# Side-chain changes in an antibody Fv against a rubrerythrin diiron-binding domain protein

A helical surface that mixes exposed hydrophobic side chains with lysine, arginine and glutamate poses a difficult chemical problem: a binder must cover the nonpolar patches without taking the neighbouring charges out of water unpaired. The target here, a rubrerythrin diiron-binding domain-containing protein from unclassified Candidatus Omnitrophota, presented such a surface.

Target sequence, possibly a single domain of the protein: MLDRHYKQLWETRFLKILESEKEAFLFYKYLIETNKNLLERTKAKPVLEQIMRDEASHARVACKLIRLVRRKKISEREGGNG

Starting Fv, heavy and light variable domains: VH: QVQLVQSGAEVKKPGSSVKVSCKASGGSLSYYELSWVRQAPGQGLEWMGWIFSFFGILNYAQKFQGRVIITADESSNTAYMELNSLKSEDTAVYYCAKAEADLTPNGGFRFLNAFGIWGQGTMVTVSS VL: DIVLTQTPLSLPVSLGDQASISCRSSQSLVNVNGDTALHWYLQKPGQSPKLLIYKVSNRFSGVPDRFSGSGSGTDFTLKISRVEAEDLGVYFCSQYVSDDSITFGAGTKLELK

All structures and outcomes were computed predictions, and none was confirmed by experiment. Residues were numbered sequentially along each chain, not by an antibody convention. Each mutant was made from and compared with the best design up to that point, called the parent.

In the starting model, heavy CDR-H1 and CDR-H2 gathered around target Lys22 and Phe25, with CDR-H2 extending to target Arg60 and Arg67. CDR-H3 covered target Leu26 and Tyr30, while the light chain lay against target Leu15 and Arg70.

## Polar contacts around target Lys22 and Arg70

Aspartate in place of heavy Glu33, with lysine in place of heavy Asn113, brought a steep decline in predicted affinity. Heavy Glu33 had formed a salt bridge with target Lys22, and heavy Asn113 had grazed target Glu19. The mutant could not be placed reliably on the target. A shorter acid may have fallen short of Lys22, or the added lysine may have repelled it, but the two changes were not separated.

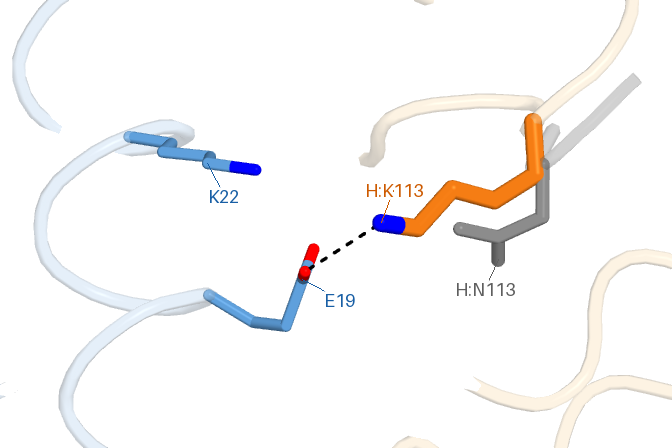
Lysine in place of heavy Asn113, with target Glu19 and Lys22; close-ups show the old side chain in gray, the new one in orange and target residues in blue. Dashes in these pictures mark polar contacts in a single prediction; the text counts only contacts that most of the models share.

The mutant with glutamine in place of both heavy Asn59 and light Asp100 showed much poorer predicted binding. Heavy Asn59 had only brushed target Arg67 and Arg70, whereas light Asp100 had lain against Arg70 in a salt bridge. No dependable complex emerged. Removing the acid could have eased repulsion from nearby target Glu11, but the loss of an ion pair plausibly outweighed any such relief.

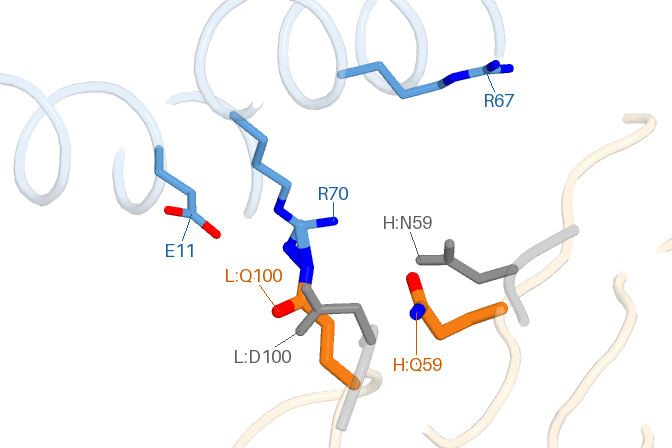
Glutamine in place of light Asp100 and heavy Asn59, with target Glu11, Arg67 and Arg70.

With proline in place of light Ser98, the binder was predicted to fall far short of the parent. The serine had hydrogen-bonded to target Arg70, and the mutant's position on the target was uncertain. Proline has neither a hydroxyl nor a backbone NH and restricts the main chain, so it may have both removed that bond and distorted the loop carrying light Asp99 and Asp100.

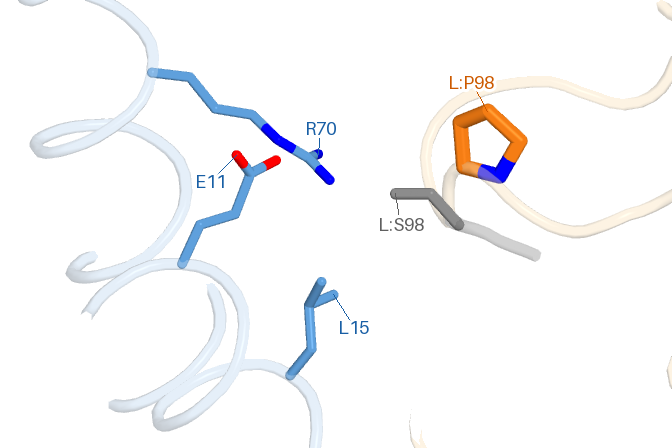
Proline in place of light Ser98, with target Glu11, Leu15 and Arg70.

Valine in place of heavy Phe55, combined with proline in place of light Ser98, hurt predicted binding. The phenylalanine had contacted target Glu21, Lys22, Phe25, Ala56 and Ala59, but the new contacts could not be assigned with confidence. Because the proline alone had caused a larger decline, this result was no evidence against valine. The starting design remained the parent.

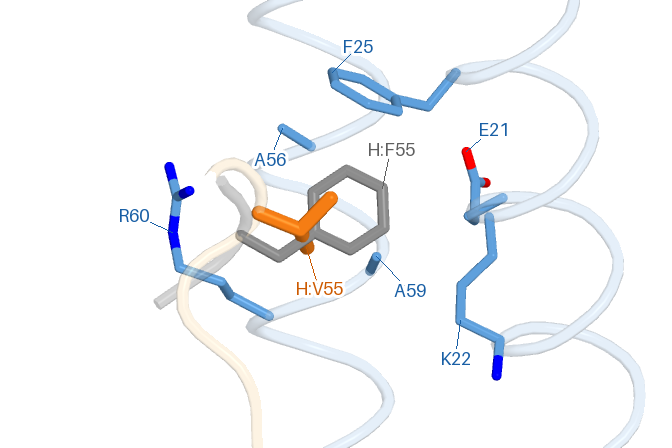
Valine in place of heavy Phe55, with target Glu21, Lys22, Phe25, Ala56, Ala59 and Arg60.

## The patch at target Phe25 and Leu26 and its flanks

Given glutamine in place of heavy Tyr31 and tyrosine in place of heavy Phe52, the Fv was predicted to bind about as tightly as the parent. Heavy Gln31 still rested on target Phe25 and Lys29 and added a hydrogen bond to the lysine, while heavy Tyr52 preserved the contacts with target Lys22 and Phe25. A surface hydrogen bond competes with water, which may explain the lack of gain. Neither change was kept.

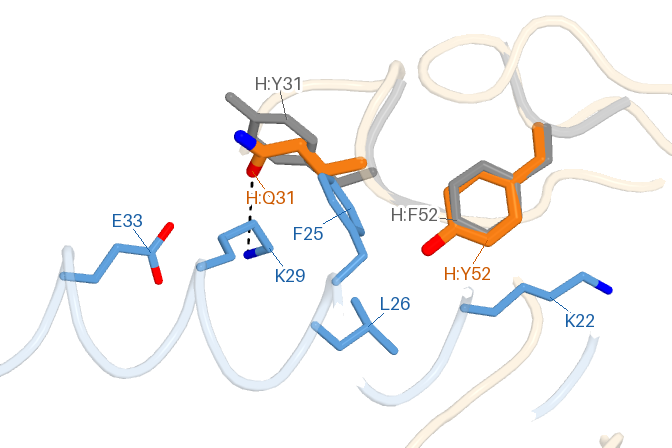
Glutamine in place of heavy Tyr31 and tyrosine in place of heavy Phe52, with target Lys22, Phe25, Leu26, Lys29 and Glu33.

Serine in place of heavy Asp102, with tryptophan in place of heavy Phe111, gave an improvement in predicted affinity, and both were carried forward. Heavy residue 102 had no persistent target contact in either form. The tryptophan covered target Lys22, Glu23 and Leu26 as the phenylalanine had, but a hydrogen bond from the binder's main chain to Glu23 gave way to one with the backbone of Lys22. Indole offers a broader face and an NH donor, making it the likelier contributor, although it was not tested alone here.

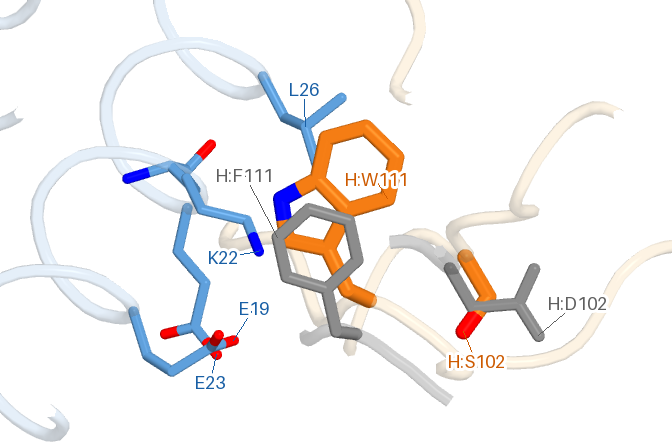
Tryptophan in place of heavy Phe111 and serine in place of heavy Asp102, with target Glu19, Lys22, Glu23 and Leu26.

The mutant with serine in place of heavy Glu33 and threonine in place of light Asp99 showed poorer predicted binding. These acids had been paired with target Lys22 and Arg70, respectively, and no trustworthy arrangement was found without them. Short neutral hydroxyl side chains were probably weak substitutes opposite positive charges, though either change could have dominated.

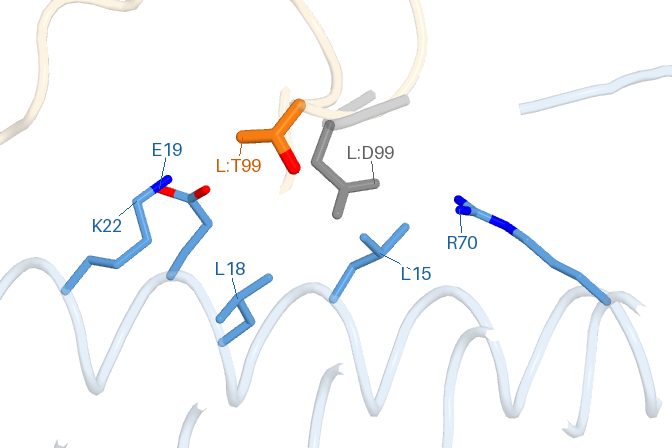
Threonine in place of light Asp99, with target Leu15, Leu18, Glu19, Lys22 and Arg70.

With leucine in place of heavy Phe55, the binder outperformed the parent in the prediction and succeeded it. Leucine kept the contacts with target Lys22, Phe25, Ala56 and Ala59, along with the main-chain hydrogen bond to target Arg60. It no longer reached target Glu21, and heavy Trp111 lost contact with target Glu23. The contacts alone did not explain the gain, but a smaller, more flexible hydrophobe may have settled more comfortably between the helices.

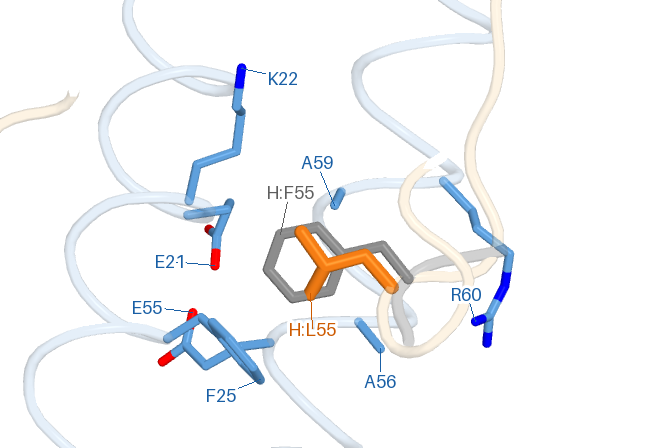
Leucine in place of heavy Phe55, with target Glu21, Lys22, Phe25, Glu55, Ala56, Ala59 and Arg60.

Threonine in place of heavy Ser28, together with serine in place of heavy Ala101, helped predicted binding, and both changes entered the parent. Heavy residue 28 made no lasting contact before or after, and heavy Ser101 touched target Leu26 just as the alanine had. Nothing in these contacts accounted for the improvement or assigned it to one change.

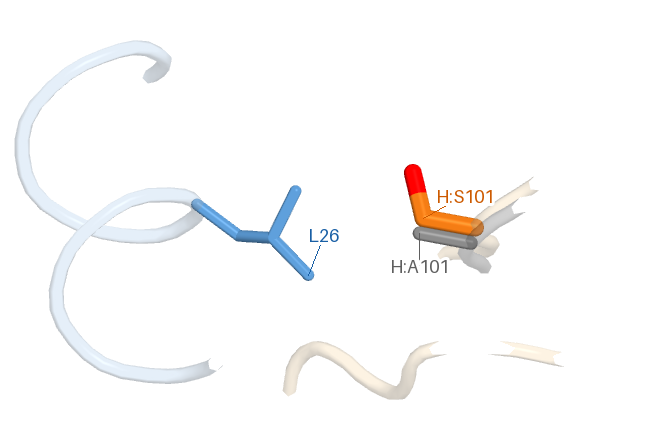
Serine in place of heavy Ala101, with target Leu26.

Given arginine in place of heavy Tyr31 and methionine in place of heavy Ile57, the Fv was predicted to bind far more loosely. The arginine stayed on target Phe25 but left Lys29 and formed a salt bridge with target Glu49. The methionine kept target Cys63 while trading Ala59 and Arg60 for Leu18 and Lys22. Elsewhere, heavy Phe54 gained target Arg53 and Ala56, but heavy Leu55 lost its hydrogen bond to Arg60 and light Asp99 parted from Leu18. This pattern suggested a displaced CDR-H2, for which the new ion pair did not compensate.

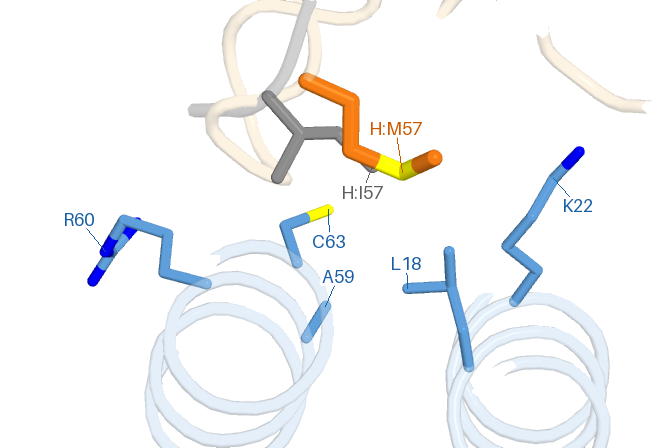
Methionine in place of heavy Ile57, with target Leu18, Lys22, Ala59, Arg60 and Cys63.

## Target Lys22, Lys29 and Arg70

Phenylalanine in place of heavy Glu33, with threonine in place of light Asp100, produced a large decline in predicted affinity. The ring lay against target Lys22 but could not pair with its charge, and the threonine scarcely reached target Arg70. Light Ser98 also lost its bond to Arg70 and light Asp99 its contact with target Leu18, although heavy Trp111 gained target Phe25. Nonpolar contact apparently could not make up for the missing salt bridges.

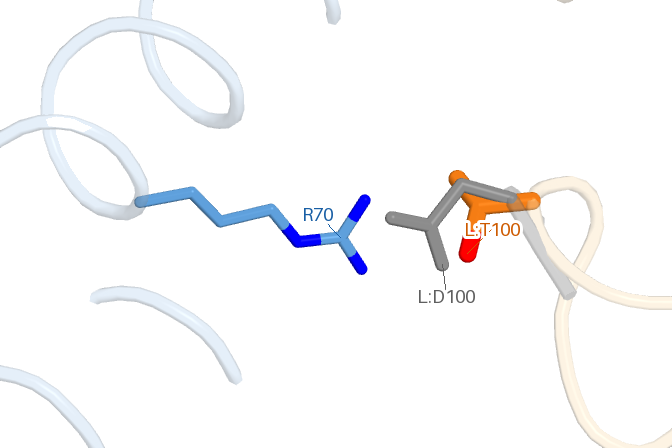
Threonine in place of light Asp100, with target Arg70.

The mutant with arginine in place of heavy Ser30 and aspartate in place of heavy Tyr31 showed better predicted binding and became the parent. Heavy residue 30 had no stable contact in either form. Heavy Asp31 maintained the contacts with target Phe25 and Lys29 and added a salt bridge to the lysine. Charge complementarity would fit the whole series at this position, in which aspartate accompanied a gain, glutamine no difference and arginine a large loss. Each had come with a second change, however, so this remained an inference.

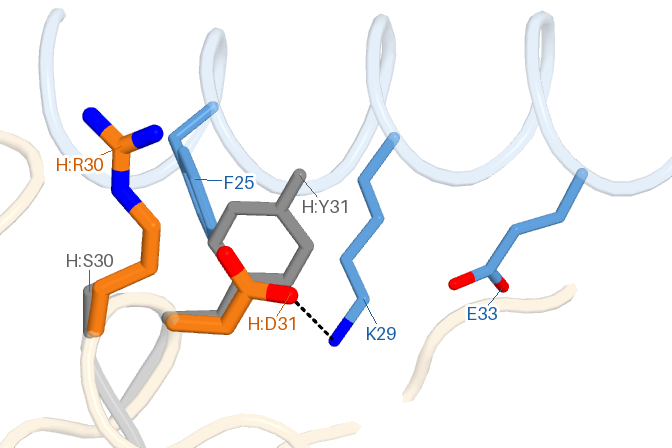
Aspartate in place of heavy Tyr31 and arginine in place of heavy Ser30, with target Phe25, Lys29 and Glu33.

## The heavy-chain loops and their neighbours

With leucine in place of heavy Ala99 and arginine in place of heavy Leu103, the binder roughly matched the parent in predicted affinity and was not carried forward. Heavy residue 99 did not engage the target consistently in either design. Heavy Leu103 had touched target Leu26 and Lys29, whereas the arginine lay on target Tyr30, perhaps exchanging one modest contact for another.

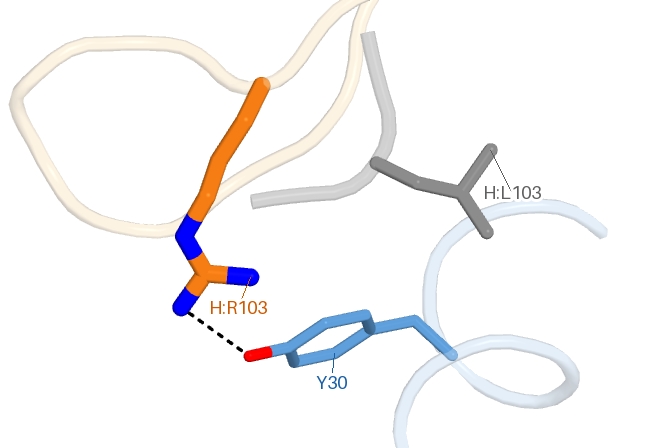
Arginine in place of heavy Leu103, with target Tyr30 and the parent superimposed on the mutant's pose.

Valine in place of heavy Leu55, combined with isoleucine in place of light Asp100, severely hurt predicted binding. The shorter valine held target Ala56, Ala59 and the bond to Arg60 but no longer reached Lys22. Isoleucine still touched target Arg70, without a salt bridge. Light Ser98 lost its bond to Arg70, light Asp99 left target Leu18 and heavy Ile57 left Ala59, while heavy Phe54 gained Ala56. The decline resembled those of the other mutants lacking light Asp100, pointing to the lost charge, though valine may have contributed.

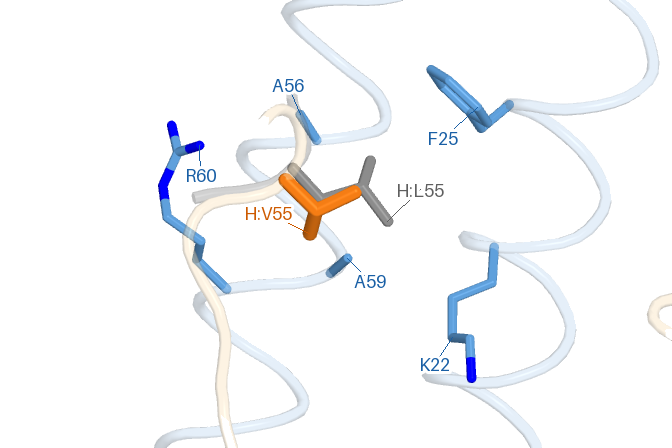
Valine in place of heavy Leu55, with target Lys22, Phe25, Ala56, Ala59 and Arg60.

Given tyrosine in place of heavy Trp111, the Fv was predicted to bind more loosely. Tyrosine still covered target Lys22 and Leu26, but it lost the hydrogen bond to the Lys22 backbone and bonded through its own main chain to target Glu23, as phenylalanine had. Heavy Ser101 lost Leu26 and light Asn33 its hydrogen bond to Glu23, while heavy Phe54 gained target Ala56. This single change supported the inference that the shape and NH of indole mattered beyond aromatic character alone.

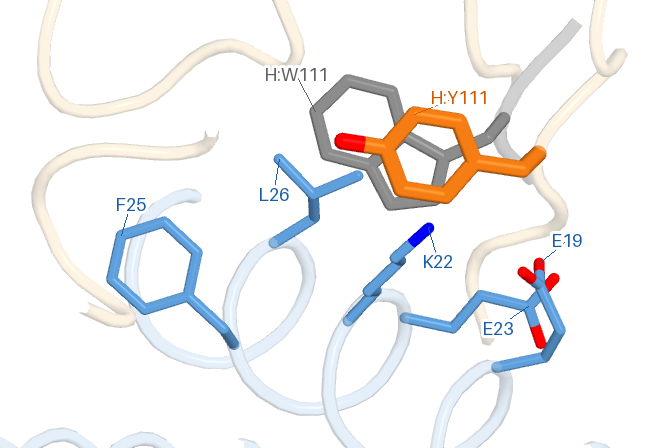
Tyrosine in place of heavy Trp111, with target Glu19, Lys22, Glu23, Phe25 and Leu26.

Tyrosine in place of heavy Leu103, with valine in place of heavy Pro105, caused no clear departure from the parent's predicted affinity, and neither was kept. The leucine had contacted target Leu26 and Lys29, and the proline target Tyr30, whereas neither replacement stayed in touch with the target. These contacts therefore appeared to contribute little.

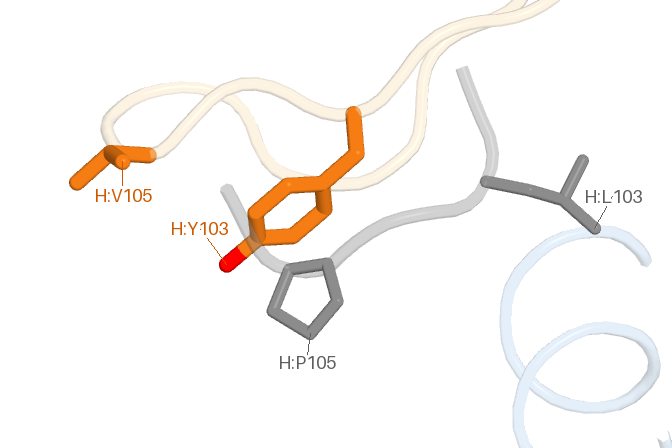
Tyrosine in place of heavy Leu103 and valine in place of heavy Pro105, with the parent superimposed on the mutant's pose and no target residue near enough to draw.

The mutant with isoleucine in place of heavy Leu29 showed essentially unchanged predicted binding, and the parent was retained. Neither isomer made sustained contact with the target, consistent with a conservative change outside the contact surface.

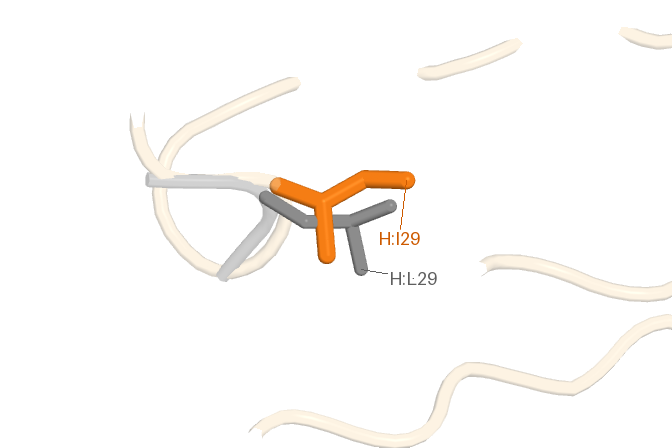
Isoleucine in place of heavy Leu29, with no target residue near enough to draw.

## The interface as a whole

The best design was the mutant that introduced heavy Arg30 and Asp31, having inherited heavy Thr28, Leu55, Ser101, Ser102 and Trp111. Its light chain was unchanged. It was predicted to bind far better than the starting Fv, and its interface was modelled with confidence.

Final sequence: VH: QVQLVQSGAEVKKPGSSVKVSCKASGGTLRDYELSWVRQAPGQGLEWMGWIFSFLGILNYAQKFQGRVIITADESSNTAYMELNSLKSEDTAVYYCAKAESSLTPNGGFRWLNAFGIWGQGTMVTVSS VL: DIVLTQTPLSLPVSLGDQASISCRSSQSLVNVNGDTALHWYLQKPGQSPKLLIYKVSNRFSGVPDRFSGSGSGTDFTLKISRVEAEDLGVYFCSQYVSDDSITFGAGTKLELK

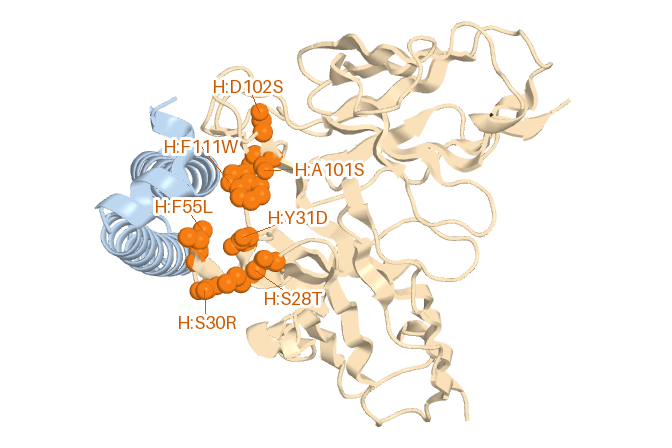
The final complex, with the target in pale blue, the binder in pale orange and side chains that differ from the start as orange spheres.

The predictions favored a fitted hydrophobic centre. The best-isolated preferences were leucine over phenylalanine at heavy position 55, against target Lys22, Ala56 and Ala59, and tryptophan over tyrosine at heavy position 111, covering target Leu26 and bonding to the Lys22 backbone. Heavy Phe52, Phe54, Ile57 and Phe109 extended this nonpolar surface, although none was varied alone. Heavy positions 29, 99, 103 and 105 tolerated the changes tried without benefit.

Around that centre, the predictions favored acids facing the target's basic residues: heavy Asp31 for Lys29, heavy Glu33 for Lys22, and light Asp99 and Asp100, supported by light Ser98, for Arg70. They disfavored proline at light position 98 and, on the evidence of paired changes, shortening heavy Glu33, neutralizing the acids opposite target Lys22 and Arg70, or combining arginine at heavy position 31 with methionine at heavy position 57.